A nanobody against a DUF4926 domain protein

Our target is a DUF4926 domain-containing protein from an Actinomycetota bacterium. The site lies mostly on beta strands, where hydrophobic side chains sit among acidic ones, and takes in some loop residues.

Target sequence: MLTMDYRMVDVLNADQLEENDLIGIAESIVKIISITPTKEGFVLIHEDEYGEKDVLEIFDDEQFELFILE

Starting nanobody: QVQLQESGGGLVQAGGSLRLTCALSERIPNLVWMGWFRQPPGKEREFVASLIVSSGTTHYTDSVKGRFTISRDNAENTLYLQMNSLKTEDTAVYYCAALESLGPRTRESQTYWGQGTQVTVSS

The predicted pose of the binder on its target:
């Protein structure tokens, strides 16, 4: 397996996101490692396909494409 | 420009302790999150610990729970990572990071990264 095939299956509101979800962020697909509430949204720790971790703020009124691996 | 400066790294034997410090060069007006990541030799950067500024809520990766403690001194504009019971697997460059919210209207944020401090745990 040298290439992963992602399929978009839903669009979720920020408060519907869960750990281990694969979501679209900008031009990338990332896996949610943790979700922590803030006053106006959430802070995500996320992981790219190579395992690199990063942090991102999201807001209550945002929507995200949800993906699955096939 | 805000700069993050890590200190407190070094060489320590397994079972030992280190305390990392991250100093911010100035106050970040809408700081929402601070945390530590690490990059082990030859591996991708991984999450270590984090703190939500407004609530004080902390989160740790499983491999450091019970051994590492993240804390913040708001008056001193400083983040700490107390690392106890160190293991050779904790060897990495440790990075401090801070997340500034630019506001929900813009839906933008700014992540600030430190330069890293080396922690080496010998057996």

Every structure and binding outcome here is computed, and none is measured. Numbering runs sequentially along each chain, without an antibody scheme. Mutations are always in the nanobody, and the residues they touch are the target's.

At the start, the nanobody's Trp33 in CDR1 covers the target's Val43, Ile45 and Val55. CDR2 lies near the target's Thr36, CDR3 reaches its Glu57 and Phe59, and framework Arg45 forms salt bridges with its Glu52 and Asp54. We compare each mutant with the working design, the best one so far.

1. We begin with p.Trp33Asp/p.Pro104Arg/p.Ser109Tyr. Trp33 covers that hydrophobic patch; in CDR3, Pro104 rests against Glu40 and Phe59, and Ser109 grazes Glu57. The model says this mutant greatly weakens the interface, and it offers no reliable pose. A carboxylate in place of a broad aromatic ring is a likely cause, though the mutations are not tested separately.

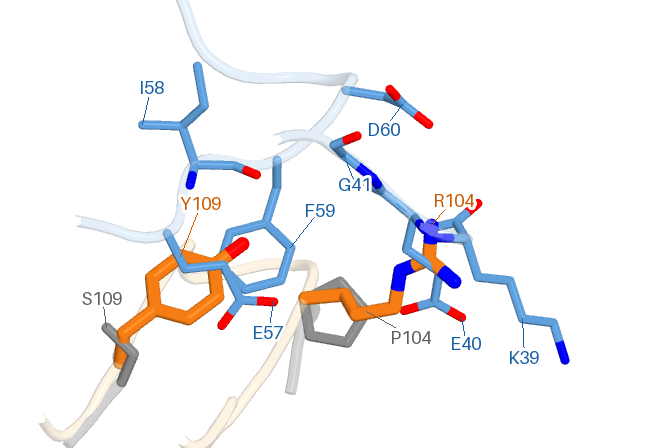
The mutations p.Pro104Arg/p.Ser109Tyr overlaid on the earlier pose near the target's Glu40, Glu57 and Phe59, with old side chains gray, new ones orange and target residues blue. In every panel, a dashed line is a polar contact in that particular model; the description keeps to bonds found in a majority of the models.

2. Next is p.Val32Asn/p.Trp33Ile/p.Arg107Lys. Val32 brushes Glu57, Trp33 lies on the patch, and Arg107 in CDR3 contacts Phe59 and Glu62 while pairing with Asp61. The change is predicted to hurt binding badly, leaving the placement uncertain. Isoleucine is hydrophobic, but may be too small to replace tryptophan.

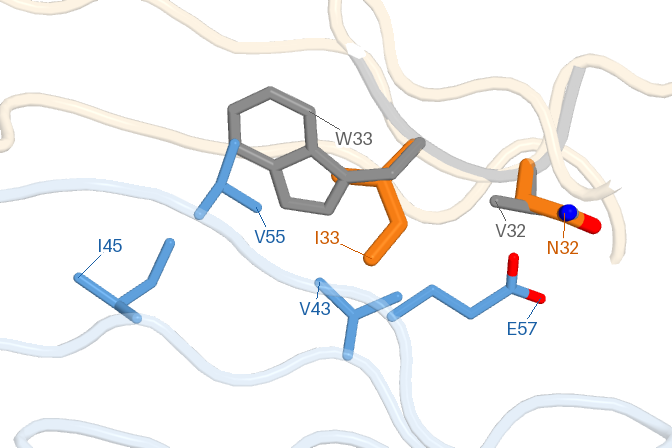
The mutations p.Val32Asn/p.Trp33Ile overlaid on the earlier pose beside the target's Val43, Ile45, Val55 and Glu57.

3. In p.Ile52Val/p.Leu99Pro/p.Arg107Asn, Ile52 of CDR2 starts against Thr36, Thr38 and Val43, Leu99 of CDR3 against Val43 and Glu57, and Arg107 paired with Asp61. Introducing these is expected to lower binding sharply. No dependable pose emerges. Proline may distort the base of CDR3, and asparagine cannot form a salt bridge.

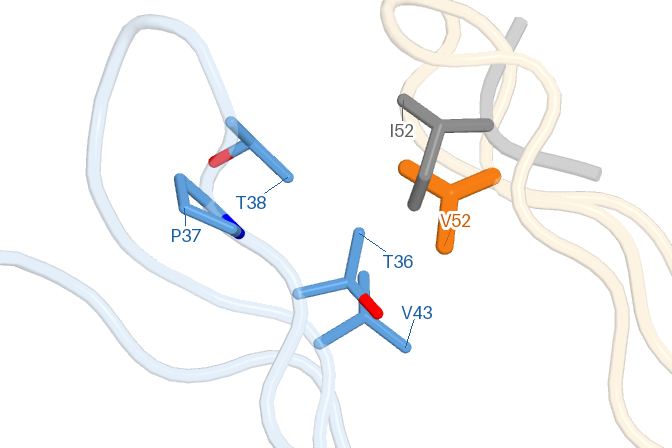
The mutation p.Ile52Val beside the target's Thr36, Thr38 and Val43.

4. Now take p.Leu99Asn/p.Ser101Gly/p.Arg107His, which replaces the leucine on Val43, a serine hydrogen-bonded to Glu57, and the arginine at Asp61. This mutant's predicted binding is far weaker than the working design's, with its position unresolved. Hydrophobic contact, a hydroxyl and a reliable positive charge all go at once, and any could matter.

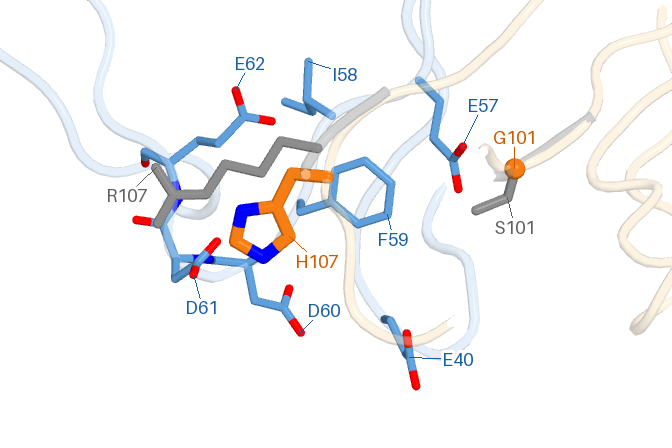
The mutations p.Ser101Gly/p.Arg107His overlaid on the earlier pose near the target's Glu57, Phe59, Asp61 and Glu62.

5. With p.Trp33Asn/p.Ile52Trp we alter a pair of residues that both touch Val43. The model says the interface becomes much weaker, and it cannot settle on a pose. Asparagine probably leaves the hydrophobic patch uncovered, while tryptophan may crowd the space beside Thr36 and Thr38.

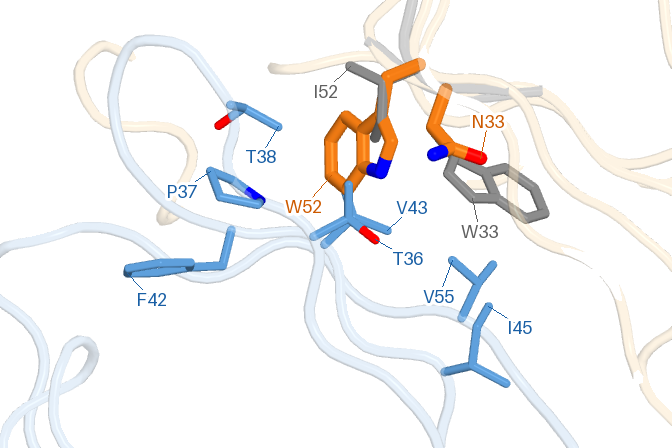
The mutations p.Trp33Asn/p.Ile52Trp overlaid on the earlier pose by the target's Thr36, Thr38, Val43, Ile45 and Val55.

6. The mutant p.Leu99Asp/p.Glu100Leu/p.Gly103Tyr stays within CDR3, where Leu99 meets Val43 and Glu57, Glu100 grazes Glu57, and Gly103 grazes Phe59. The change strongly hurts computed binding, and the docking is unreliable. Aspartate would plausibly suit neither the nonpolar Val43 nor the negative Glu57.

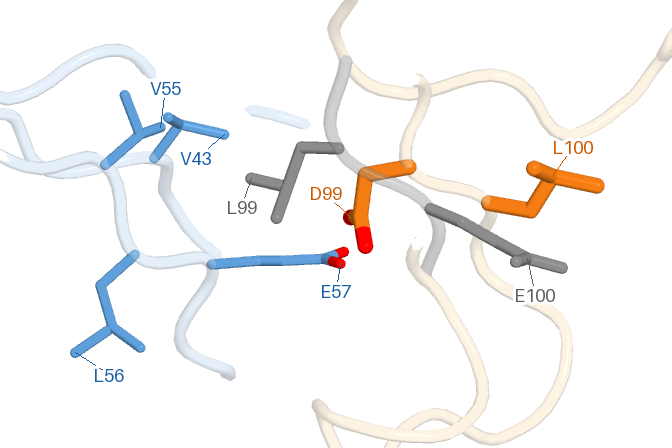
The mutations p.Leu99Asp/p.Glu100Leu near the target's Val43, Val55 and Glu57.

7. Then comes p.Leu99Arg/p.Gly103Thr/p.Pro104Leu, changing the leucine by Val43 and Glu57 and the glycine and proline by Phe59. Introducing them lowers predicted binding steeply, with no trustworthy pose. Arginine could in principle pair with Glu57, but leucine's shape may matter more, or the loop may resist reshaping.

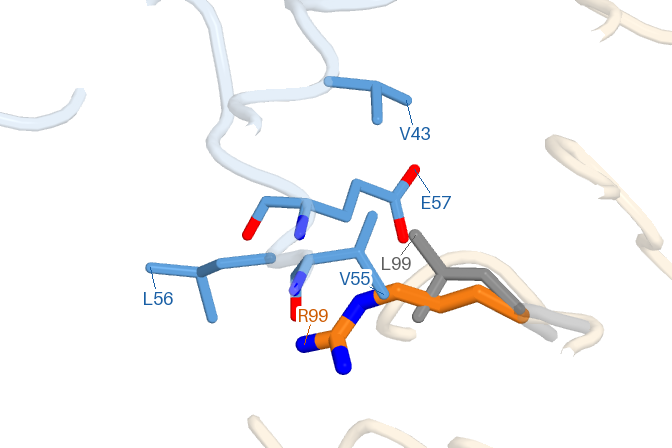
The mutation p.Leu99Arg overlaid on the earlier pose near the target's Val43, Val55 and Glu57.

8. In p.Val32Arg/p.Glu100Arg, both original residues only brush Glu57. This mutant's modelled binding falls far below the working design's, and its placement is unclear. Such light contacts do not explain the loss, but positive charge near an acidic surface is evidently no guarantee.

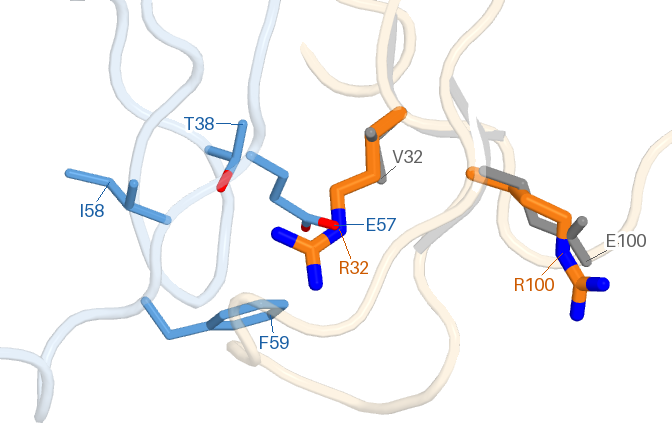
The mutations p.Val32Arg/p.Glu100Arg overlaid on the earlier pose near the target's Thr38, Glu57 and Phe59.

9. Consider p.His59Ser/p.Leu99Val/p.Glu100Asn. His59 in CDR2 rests on Ser34, Leu99 meets Val43 and Glu57, and Glu100 skims Glu57. The model says the interface weakens greatly, and no convincing arrangement appears. Each new side chain is shorter, so lost reach is a reasonable guess.

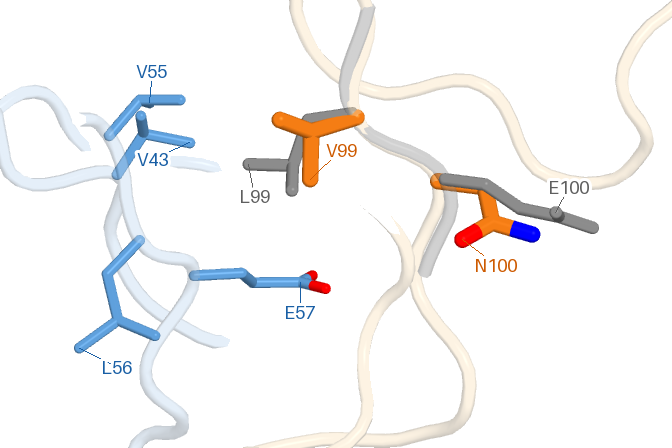
The mutations p.Leu99Val/p.Glu100Asn overlaid on the earlier pose near the target's Val43, Val55 and Glu57.

10. Next, p.Trp33Val/p.Pro104Phe/p.Glu108Val replaces the tryptophan on the patch, the proline against Glu40 and Phe59, and a CDR3 glutamate that skims Glu57 and Phe59. The change is predicted to hurt binding severely, leaving the pose in doubt. Valine probably cannot span the surface that tryptophan covers.

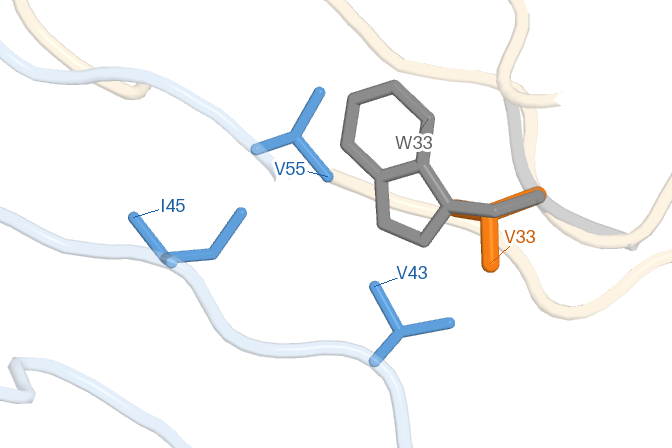
The mutation p.Trp33Val overlaid on the earlier pose by the target's Val43, Ile45 and Val55.

11. In p.Ile52Leu/p.Glu108Lys, the isoleucine sits against Thr36, Thr38 and Val43, and the glutamate lightly touches Glu57 and Phe59. Introducing the pair is expected to lower binding, though less drastically than the earlier mutants do. The pose is again uncertain. Leucine branches differently and may fit less well, but the lysine could also be responsible.

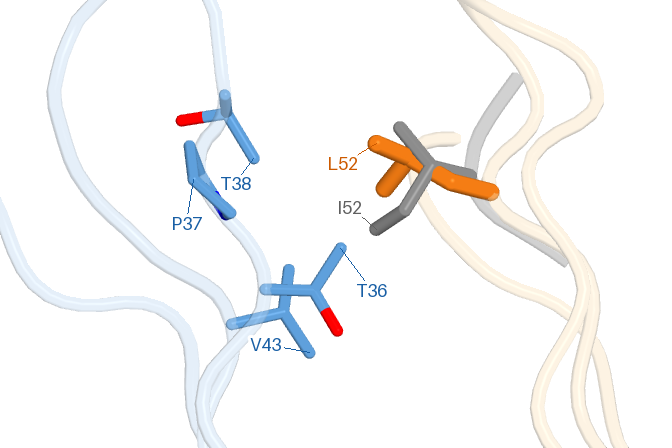
The mutation p.Ile52Leu beside the target's Thr36, Thr38 and Val43.

12. Now p.Thr57Ile/p.Leu102Ser. Thr57 in CDR2 grazes Thr36, and Leu102 in CDR3 has no lasting contact. This mutant's predicted binding is stronger, so it becomes the working design. Ile57 still only grazes Thr36, Ser102 brushes Glu57, and the nanobody's Ser109 gains a hydrogen bond to Glu57. CDR3 may settle better, although we cannot credit either mutation alone.

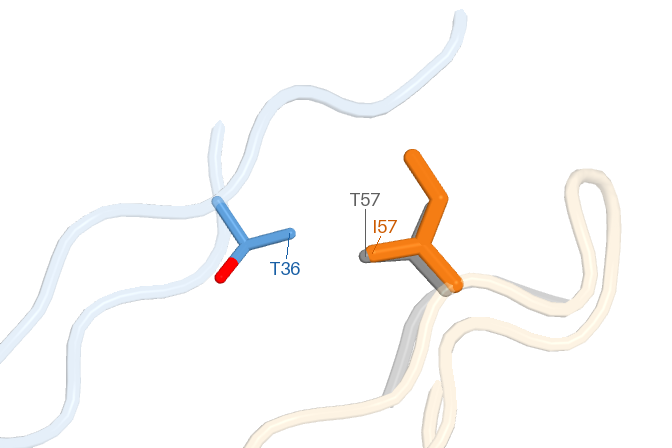
The mutation p.Thr57Ile beside the target's Thr36.

13. On that background we try p.Ser54Trp/p.Ser109Lys. Ser54 in CDR2 skims Lys39, and Ser109 hydrogen-bonds to Glu57. The model says the interface is much weakened. Trp54 does lie against Thr38 and Lys39, but Lys109 merely brushes Leu56 and Glu57, forming no salt bridge. Either bulky replacement may disturb the fit.

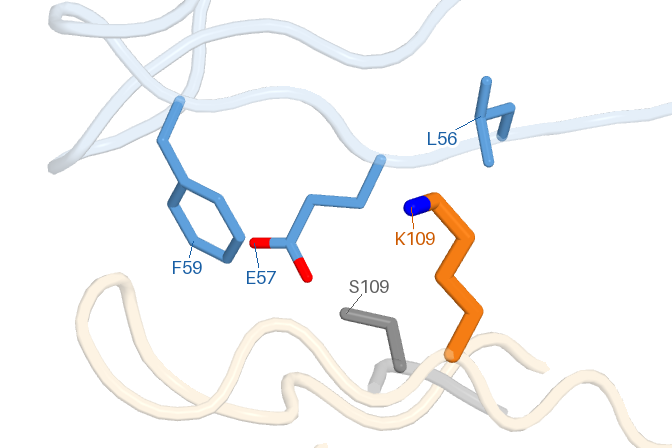
The mutation p.Ser109Lys near the target's Leu56, Glu57 and Phe59.

14. The mutant p.Arg105Ser/p.Arg107Lys/p.Glu108Arg rearranges charge in CDR3. Of these residues, only Arg107 now holds steady contacts, with Phe59, Asp61 and Glu62. The change helps predicted binding, and we carry all three mutations forward. Lys107 keeps those contacts, salt bridge included, while Ser105 and Arg108 make no lasting ones. Elsewhere, the nanobody's Phe37 shifts from Asp54 to Ile45, Leu99 reaches Val55, Arg45 adds a backbone hydrogen bond with Lys53, and Glu44 leaves the like-charged Glu52. These shifts may explain the gain, and lysine's acceptance here points to CDR1 as the trouble in mutant 2.

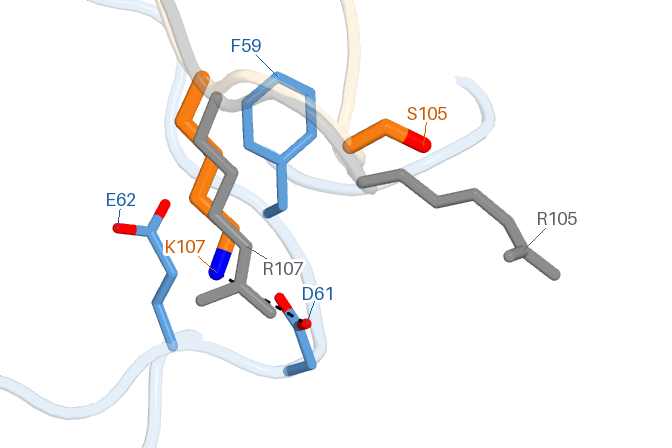
The mutations p.Arg105Ser/p.Arg107Lys near the target's Phe59, Asp61 and Glu62.

15. Next is p.Val32Ile/p.Trp33Leu/p.Thr111Asp. Val32 brushes Glu57, Trp33 covers the patch, and Thr111 in CDR3 hydrogen-bonds to Asp54 and the backbone of Val55. Introducing these is predicted to lower binding greatly, and the model loses track of the pose. Leucine may be another undersized substitute for tryptophan, and Asp111 could repel the target's Asp54.

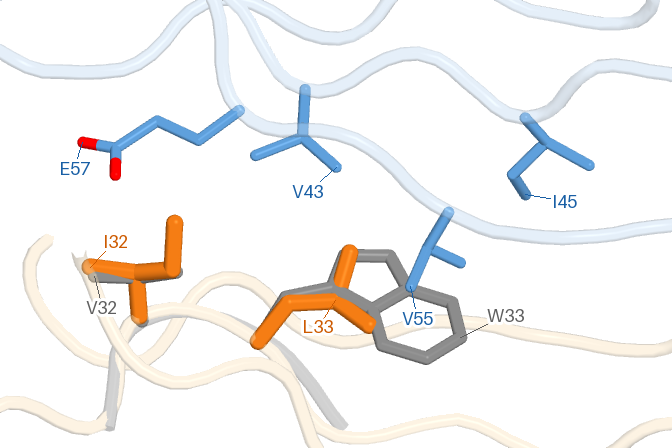
The mutations p.Val32Ile/p.Trp33Leu by the target's Val43, Ile45, Val55 and Glu57.

16. In p.Val32Tyr/p.Ile52Arg/p.Ser109Ile, Val32 grazes Glu57, Ile52 meets Thr36, Thr38 and Val43, and Ser109 now only skims Val55, Leu56 and Glu57. This mutant's computed binding is far weaker than the working design's. The nanobody docks differently, with Tyr32 on Asn20, Arg52 pairing with Glu18 and Asp21, and Ile109 against Leu22, Lys31 and Leu69. The larger side chains probably fit the original site poorly.

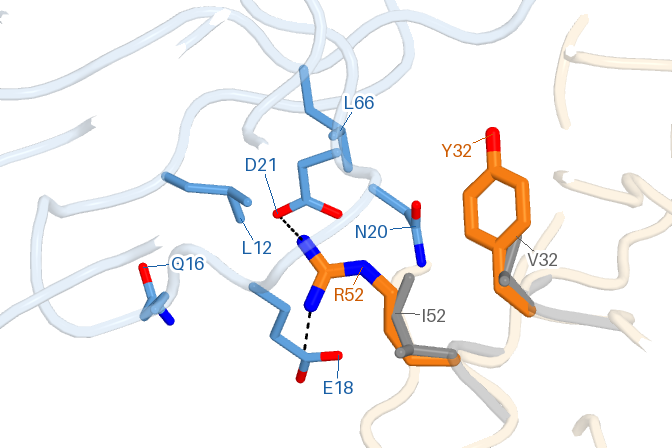
The mutations p.Val32Tyr/p.Ile52Arg near the target's Glu18, Asn20 and Asp21, with the earlier nanobody overlaid on the mutant's pose.

17. Now p.Gly103Pro/p.Thr106Val/p.Thr111Pro, all in CDR3. Gly103 grazes Phe59, Thr106 has no stable contact, and Thr111 hydrogen-bonds to Asp54 and Val55. The model says this strengthens the interface, making it our working design. Pro103 sits against Phe59 and Pro111 against Val55, while Val106 stays clear. The nanobody's Val32 gains Thr38, Leu99 loses Val43, and the earlier shifts of Phe37, Glu44 and Arg45 largely reverse. Nonpolar contact and a stiffer loop may together outweigh the lost hydrogen bonds.

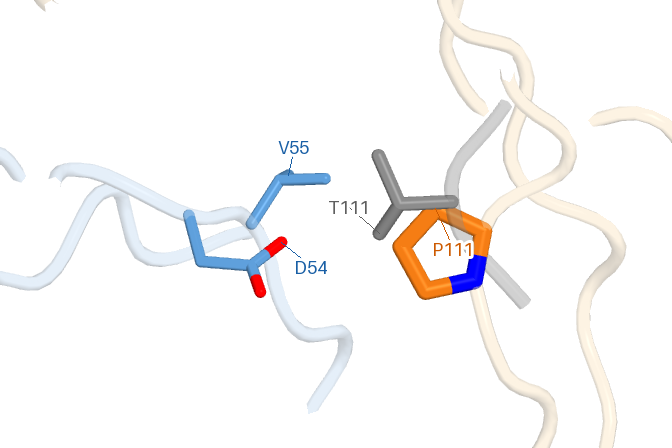
The mutation p.Thr111Pro beside the target's Asp54 and Val55.

18. In p.Ser54Thr/p.Ile57Ser/p.Ser101Phe, Ser54 now rests on Lys39, Ile57 skims Thr36, and Ser101 hydrogen-bonds to Glu57. The change is expected to hurt binding heavily, and no credible pose results. Phenylalanine cannot donate that hydrogen bond, though the CDR2 mutations may contribute.

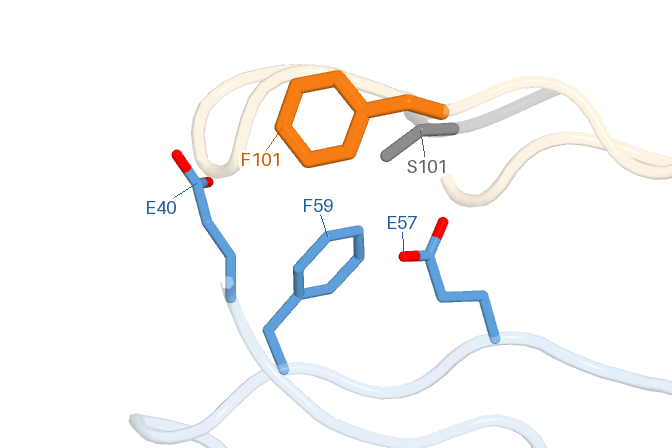
The mutation p.Ser101Phe near the target's Glu40, Glu57 and Phe59.

19. Take p.Val32Ile/p.Ile57Met/p.Ser101Leu. Val32 contacts Thr38 and Glu57, Ile57 skims Thr36, and Ser101 bonds to Glu57. Introducing these lowers modelled binding sharply. Met57 meets Thr36 more fully, but Ile32 loses Thr38, and Leu101 only brushes Glu40, Glu57 and Phe59. The nanobody's Ser102 takes over Phe59 from Pro103 and Pro104, and Pro104 also leaves Glu62. The serine's hydrogen bond may be what positions this loop.

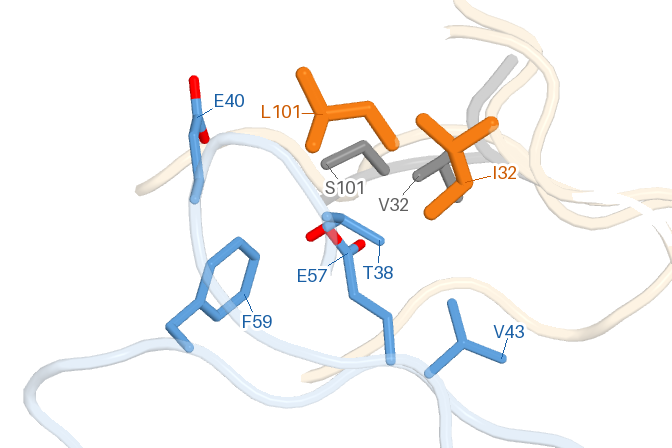
The mutations p.Val32Ile/p.Ser101Leu near the target's Thr38, Glu40, Glu57 and Phe59.

The best design overall is mutant 17, carrying p.Thr57Ile/p.Leu102Ser/p.Gly103Pro/p.Arg105Ser/p.Thr106Val/p.Arg107Lys/p.Glu108Arg/p.Thr111Pro. Its interface is modelled with confidence, and its predicted binding is far better than the starting nanobody's.

Final sequence: QVQLQESGGGLVQAGGSLRLTCALSERIPNLVWMGWFRQPPGKEREFVASLIVSSGITHYTDSVKGRFTISRDNAENTLYLQMNSLKTEDTAVYYCAALESSPPSVKRSQPYWGQGTQVTVSS

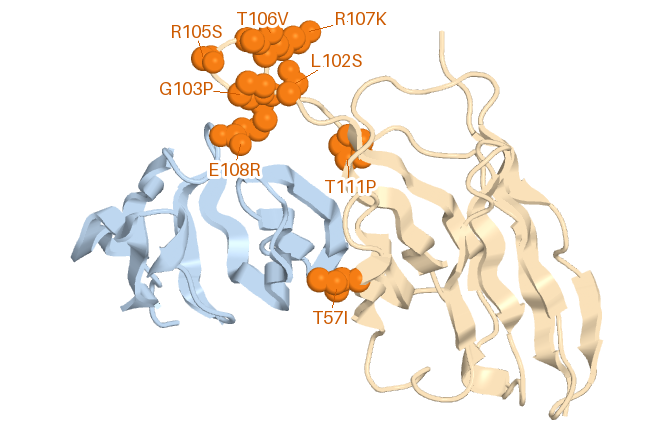
The whole final complex, with the target pale blue, the nanobody pale orange and side chains that differ from the start as orange spheres.

So what does this target want? Mutations always come in groups here, so single positions are inferences. The predictions favor a broad aromatic, the nanobody's Trp33, over the target's Val43, Ile45 and Val55, with Ile52 and Leu99 as aliphatic neighbors. They favor a small hydrogen-bond donor, Ser101, at the target's Glu57, and compact prolines at nanobody positions 103, 104 and 111 against the target's Phe59 and Val55.

Positive charge appears useful where it finds a partner. In the final model, the nanobody's Arg108, rather than Lys107, supplies CDR3's salt bridge, pairing with the target's Glu62 while touching Leu56 and hydrogen-bonding to the backbone of Glu57. Framework Arg45 pairs with the target's Glu52 and Asp54, and Phe37 and Phe47 add aromatic contact, though none of these framework residues is ever mutated.

The predictions argue against shrinking the nanobody's Trp33, replacing Ile52 or Leu99 even with similar residues, removing the Ser101 hydroxyl, putting bulk at positions 32 and 109, or adding positive charge simply because the target is acidic.